# Side-chain choices in a nanobody against adenosylcobinamide kinase

The target is adenosylcobinamide kinase from Anoxybacillus, possibly a single domain of it. Its site spans helices and loops, where aromatic side chains lie among acidic ones.

Target sequence: MHFVSGGAFQGKRKWVNAHYSFAHTPYSWYCAYENMFPFPHDETASVVVLEGIEHWIREYFFPYTDDEKEAIRSYMCAWKRWEQAGERTVVWIGCDIGQGIVPIDAHERAWRDMVGWTYQQLASICNRVDYVWCGINERIK

Starting nanobody (VHH) sequence: QLQLVESGGGLVQAGGSMRLSCAASRNLDLNNVGWHRQAPGKQRELVAKILFEFILYADSVKGRFTISRDNTKNTVYLQMNSLKVEDTAVYYCAAAVPKLSIEYWGQGTQVTVSS

The two are predicted to dock like this:
Amino acid sequence: MHFVSGGAFQGKRKWVNAHYSFAHTPYSWYCAYENMFPFPHDETASVVVLEGIEHWIREYFFPYTDDEKEAIRSYMCAWKRWEQAGERTVVWIGCDIGQGIVPIDAHERAWRDMVGWTYQQLASICNRVDYVWCGINERIK
Amino acid sequence: QLQLVESGGGLVQAGGSMRLSCAASRNLDLNNVGWHRQAPGKQRELVAKILFEFILYADSVKGRFTISRDNTKNTVYLQMNSLKVEDTAVYYCAAAVPKLSIEYWGQGTQVTVSS
């Protein structure tokens, strides 16, 4: 799998579109602001883009405890198995939310911590990791 | 105010079966619901959870316990088969509502497995 991270409005989506040249490949693009997190068994495309994992965590993986960590790991593993079962590619896009002022709200802090943990898991499980800033990628893995 | 009410607990022989029910007092989205348990002197642990299409089980109950839901009855179930003495605990139903930042808990039901 491929994990693409970077700050808000840094051009992650545009970079992924250019890198994969989707005009010639059947693909599905799931944006967390428009879609619920998708399940692999319904997927018929060869390339799946999962954009906004930090937002899906916020909306669906409350209350952000060790139980939800197990669920998030299971979800990532399900997509990895789907990718391995054929000539398929999964691309994760996550916004770097770990910068700036630490929130006062305990639930906001728990969400930020869960996202940080999730990104560490994605960086470990993915074969490729890129960081995008100002429309330019840096390949980390 | 949402309330969760567990039922179906009690005494059962080792190797036996039991079904727990958790009824919601009003219509609830059953896409983030689960069962936890607390044995005497132990921390509360996850038993089984429905998270949309994902179903999670604790390793200690895999293949023996089944979580299910009936959306028409606003009810979550835990089918427990091949019960062991170490399954003895208070079982709690829980539901999460992320948009409200609220987690609802039942009062718990005792399950006692005798040898």

All structures and binding effects here are computed, not measured. Numbering runs sequentially along each chain and follows no antibody scheme. Each trial mutates the parent, meaning the best binder so far.

## CDR2 against the target's loops and helices

What does F52V do in CDR2? Predicted binding is about the same, and the parent stays. Valine meets the same target residues as phenylalanine, M36, F37, F39 and Y60, which suggests that this hydrophobic patch does not require a ring.

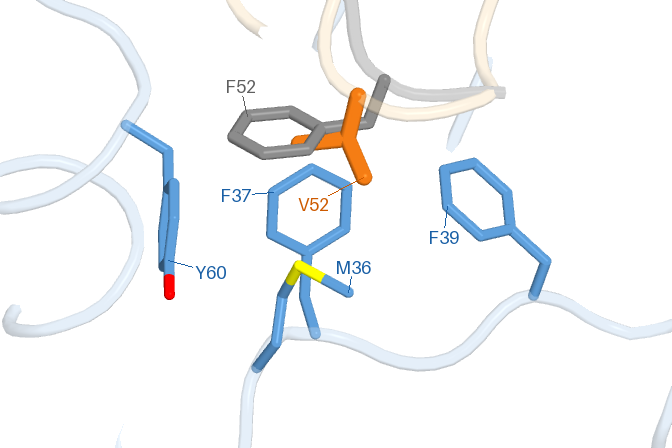
F52V, with the old side chain gray, the new one orange, and target M36, F37, F39 and Y60 blue. In every panel, a dashed line is a polar contact in that particular model; a bond that most other predictions lack is treated as absent in the text.

How does L56Y, further along CDR2, fare? It is expected to hurt and is not kept. Leucine rests against target E70 and A71 on a helix. The variant has no reliable pose, so poor accommodation of the larger ring is only a possibility.

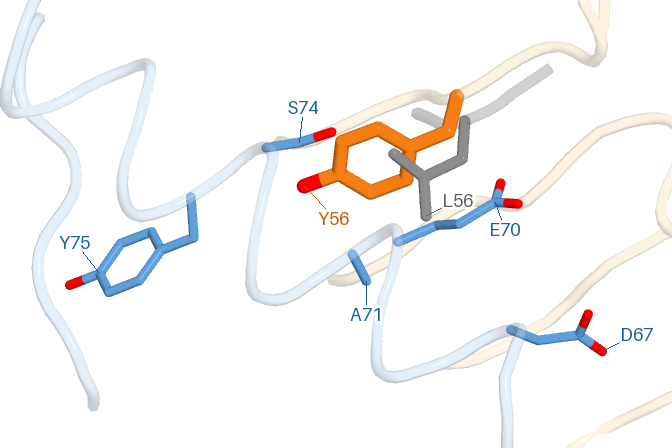
L56Y beside target D67, E70, A71, S74 and Y75.

What follows from K49H in CDR2? The predicted effect is negative, so lysine stays. It forms a salt bridge with target E68. Histidine, shorter and mostly uncharged, would probably not preserve that pairing, though its placement is uncertain.

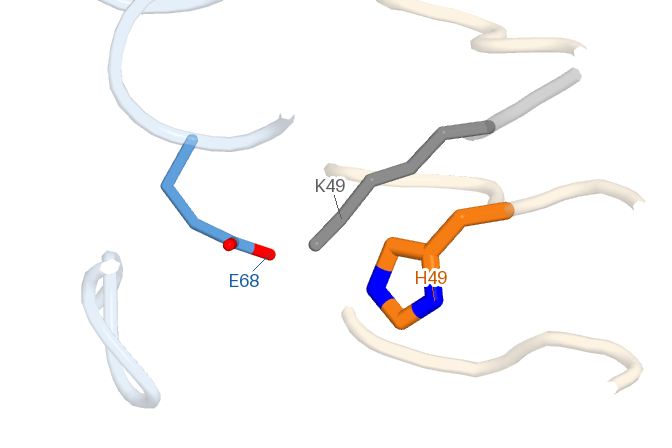
K49H with target E68.

How does F54I compare with the parent? It is a far better predicted binder and becomes the new parent. This CDR2 position keeps target F39 and Y75 but trades F37 and A78 for F61 and A71, while binder K49 gains contact with target D67. A compact, branched side chain seems to fit better among these rings.

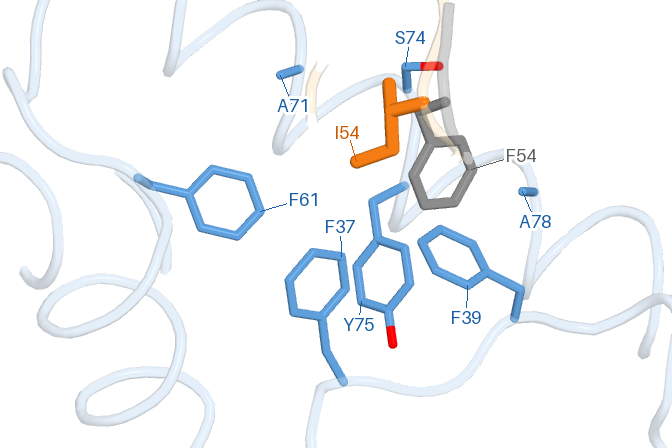
F54I among target F37, F39, F61, A71, S74, Y75 and A78.

## The CDRs around target F62 and the neighbouring helix

What happens when N32D, L56D and S101T come together? The predicted effect is strongly negative, and the set is dropped. In the parent, CDR1's N32 hydrogen-bonds to the backbone of target F62, CDR3's S101 lies against that residue, and L56 meets the helix. The variant cannot be placed reliably. The acidic site may repel the added aspartates, but no mutation can be blamed individually.

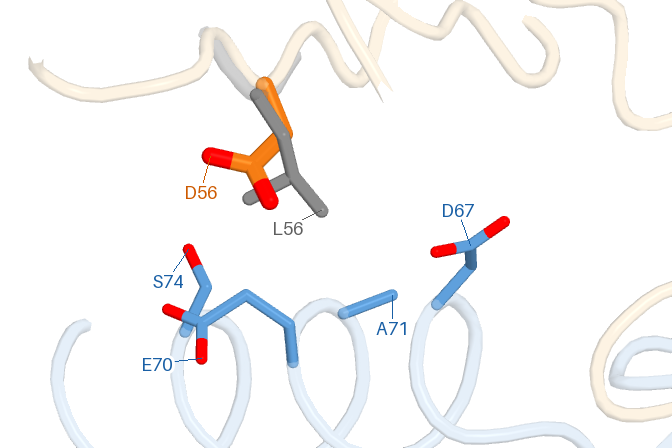
L56D laid onto the parent's pose, with target D67, E70, A71 and S74.

What about F52V with S101I and I102E? Together they are expected to help, and all are carried forward. V52 adds target F39 to the contacts F52 makes in this parent. I101 reaches target H107 as well as F62, while binder position 102 only grazes F62 before and after. Binder N32 gains a hydrogen bond to target E68, and binder E103 now meets F62. Broader packing may explain the gain, but the credit belongs to the set.

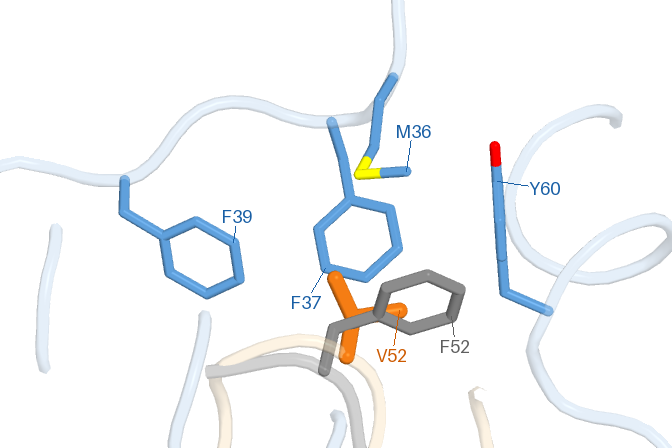
F52V against target M36, F37, F39 and Y60.

What does N32M do in CDR1? It gives a far poorer predicted binder and is discarded. Asparagine hydrogen-bonds to target E68 and the F62 backbone. No dependable pose emerges for methionine, whose side chain lacks the amide that these bonds probably require.

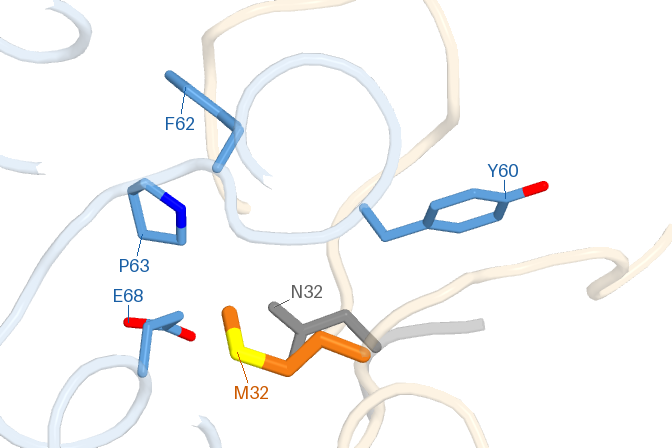
N32M laid onto the parent's pose, with target Y60, F62, P63 and E68.

How do E53D, L56N and E102G fare together? They are expected to hurt greatly, so the parent stands. Binder E53 lies on target F39 and hydrogen-bonds to H41, L56 covers target E70 and A71, and binder E102 is peripheral. Shorter reach at 53 or polarity at 56 could matter, but the pose is uncertain and the effects cannot be separated.

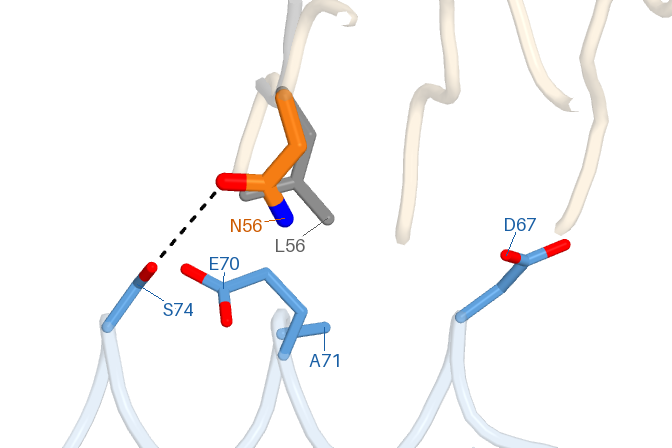
L56N beside target D67, E70, A71 and S74.

What is the effect of L56A? It is strongly negative in the prediction, and leucine stays. Alanine loses target A71 and only brushes E70, while binder N32 loses its bond to target E68. New contacts from binder K49 to E68, and from L51 and I54 to target F37, apparently cannot compensate. A methyl group seems too small to cover the helix.

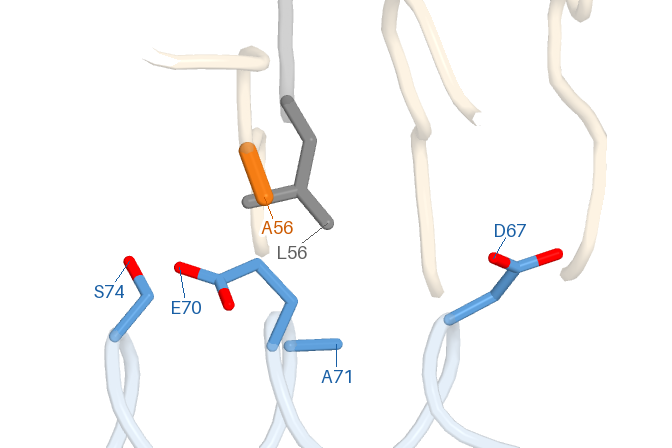
L56A beside target D67, E70, A71 and S74.

How does A96Y in CDR3 compare? It is a poorer predicted binder and is set aside. Tyrosine adds target P63 to alanine's contact with F62, and contacts with target Y60 and E68 appear elsewhere. However, binder N32 and H36 lose their hydrogen bonds to target E68 and D67, respectively, and binder E103 leaves F62. The ring may shift the interface at the expense of polar contacts.

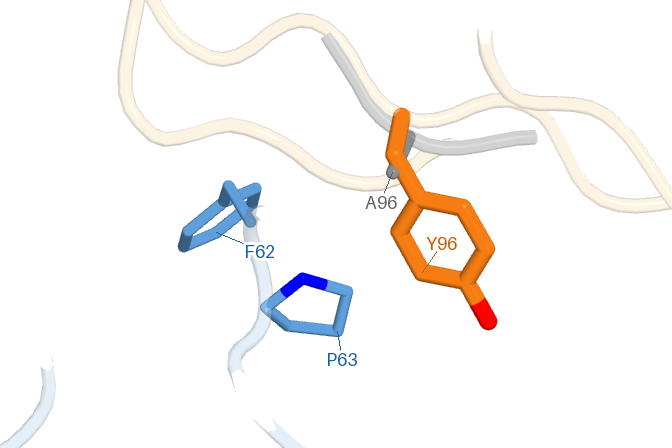
A96Y with target F62 and P63.

## CDR2 between target H41 and the helix at A71

What comes of L56F? It is expected to hurt greatly and is not kept. Phenylalanine retains target E70 and A71 and adds D67, but binder I54 loses target F61. Extra bulk here may unseat the neighbouring isoleucine.

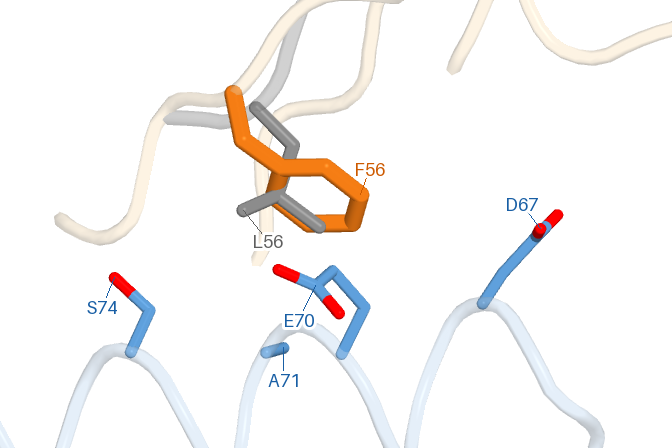
L56F beside target D67, E70, A71 and S74.

How does L56Y behave on the present parent? The predicted effect is strongly negative, and leucine remains. Tyrosine keeps target E70 but loses A71, and binder E53 loses its hydrogen bond to target H41. Binder K49, L51 and I54 gain contacts, suggesting a rearranged interface that fits less well overall.

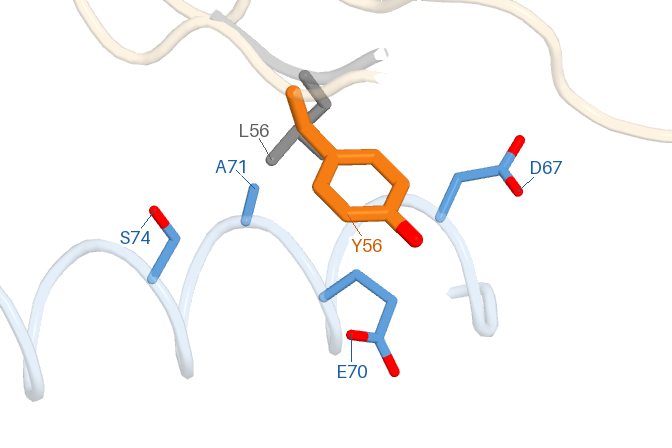
L56Y beside target D67, E70, A71 and S74.

What do E53V, I54M and A96I do jointly? They make a far poorer predicted binder, and none is retained. Valine cannot supply E53's side-chain hydrogen bond to target H41, methionine changes the shape facing target F39, F61, A71 and Y75, and isoleucine adds bulk beside target F62. Without a trustworthy pose, each is only a possible cause.

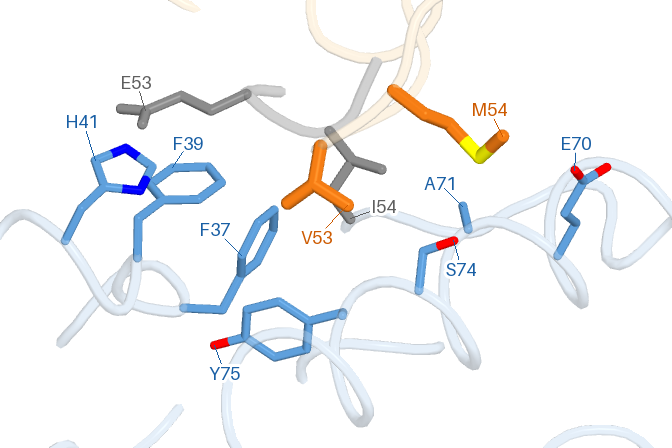
I54M and E53V with target F37, F39, H41, E70, A71, S74 and Y75.

What is the consequence of K49A? A large loss of binding is predicted, so the parent is unchanged. Lysine rests on target D67 and pairs with E68. The variant's pose is unresolved, but this result and K49H both suggest a need for a long, positively charged side chain.

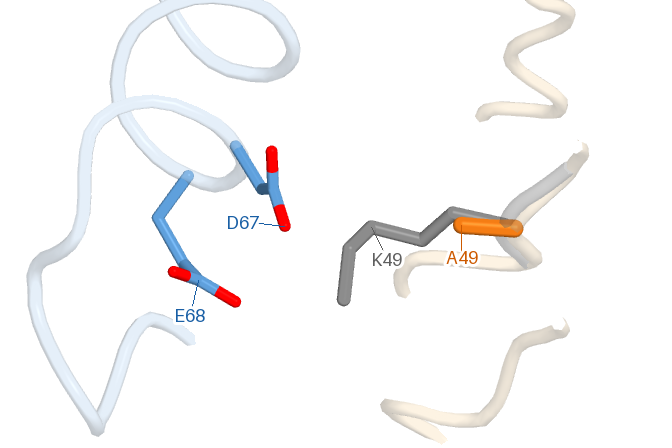
K49A laid onto the parent's pose, with target D67 and E68.

How does I54M fare alone? It is expected to hurt, and isoleucine stays. Methionine keeps target F39, F61 and A71 but exchanges Y75 for F37. Since phenylalanine touches Y75 and also trails isoleucine, overall shape probably matters more than that particular contact.

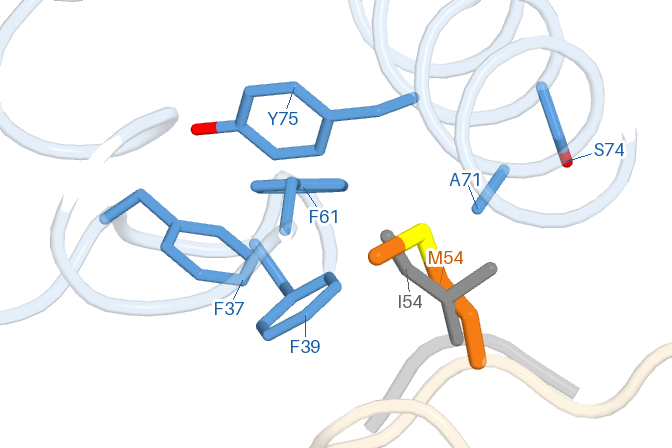
I54M among target F37, F39, F61, A71, S74 and Y75.

What does the charge reversal E53R do? Its predicted effect is strongly negative, and it is dropped. Glutamate lies near target D42, so a positive charge might look attractive, but it also contacts target F39 and hydrogen-bonds to H41. Arginine may fail to reproduce that fit, although there is no reliable pose to confirm this.

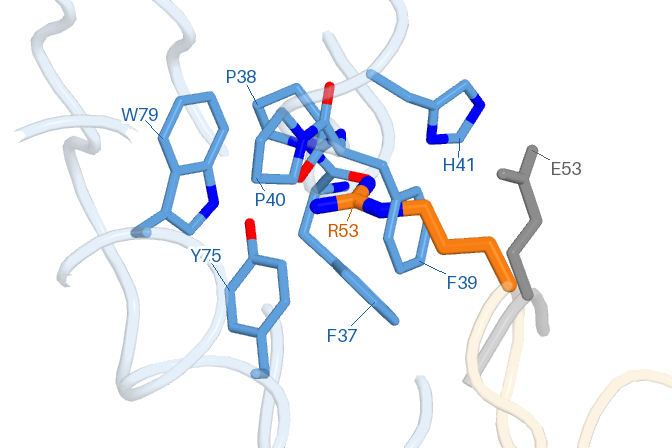
E53R laid onto the parent's pose, with target F37, P38, F39, P40, H41, Y75 and W79.

## CDR3 near target F62

What follows from V97D? It gives a better predicted binder and becomes the parent. Both valine and aspartate only skim target F62. Binder N31 gains contact with target Y60 as binder P98 loses it. These contacts do not explain the improvement.

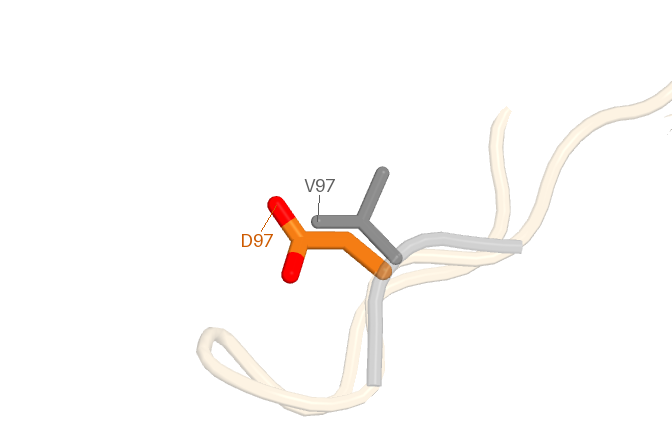
V97D, with no target residue close enough to be drawn.

## The whole interface

The best design carries F52V, F54I, V97D, S101I and I102E. It is a far better predicted binder than the start, and its interface is modelled with confidence.

Final sequence: QLQLVESGGGLVQAGGSMRLSCAASRNLDLNNVGWHRQAPGKQRELVAKILVEIILYADSVKGRFTISRDNTKNTVYLQMNSLKVEDTAVYYCAAADPKLIEEYWGQGTQVTVSS

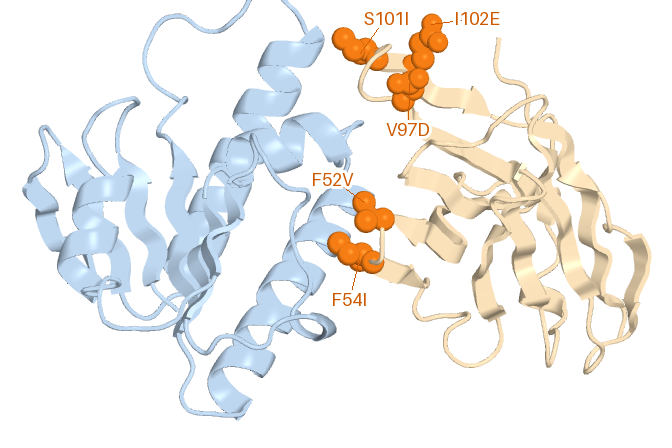
The final complex, with the target pale blue, the binder pale orange, and side chains that differ from the start as orange spheres.

The predictions favor aliphatic side chains of particular sizes in CDR2. Isoleucine suits binder position 54, among target F39, F61, A71 and Y75, and leucine suits 56, against target E70 and A71. Binder position 52 accepts valine or phenylalanine.

Around this packing, they favor specific polar partners: binder K49 for the salt bridge to target E68, binder N32 for hydrogen bonds to target E68 and the F62 backbone, and binder E53 for target H41. In CDR3 they favor alanine at 96 and aspartate at 97. Isoleucine at 101, against target F62 and H107, and glutamate at 102 are supported only as part of a combination.

The predictions argue against rings or alanine at binder position 56, phenylalanine or methionine at 54, and tyrosine at 96. They also disfavor methionine at 32, arginine at 53, and loss of the positive charge at 49.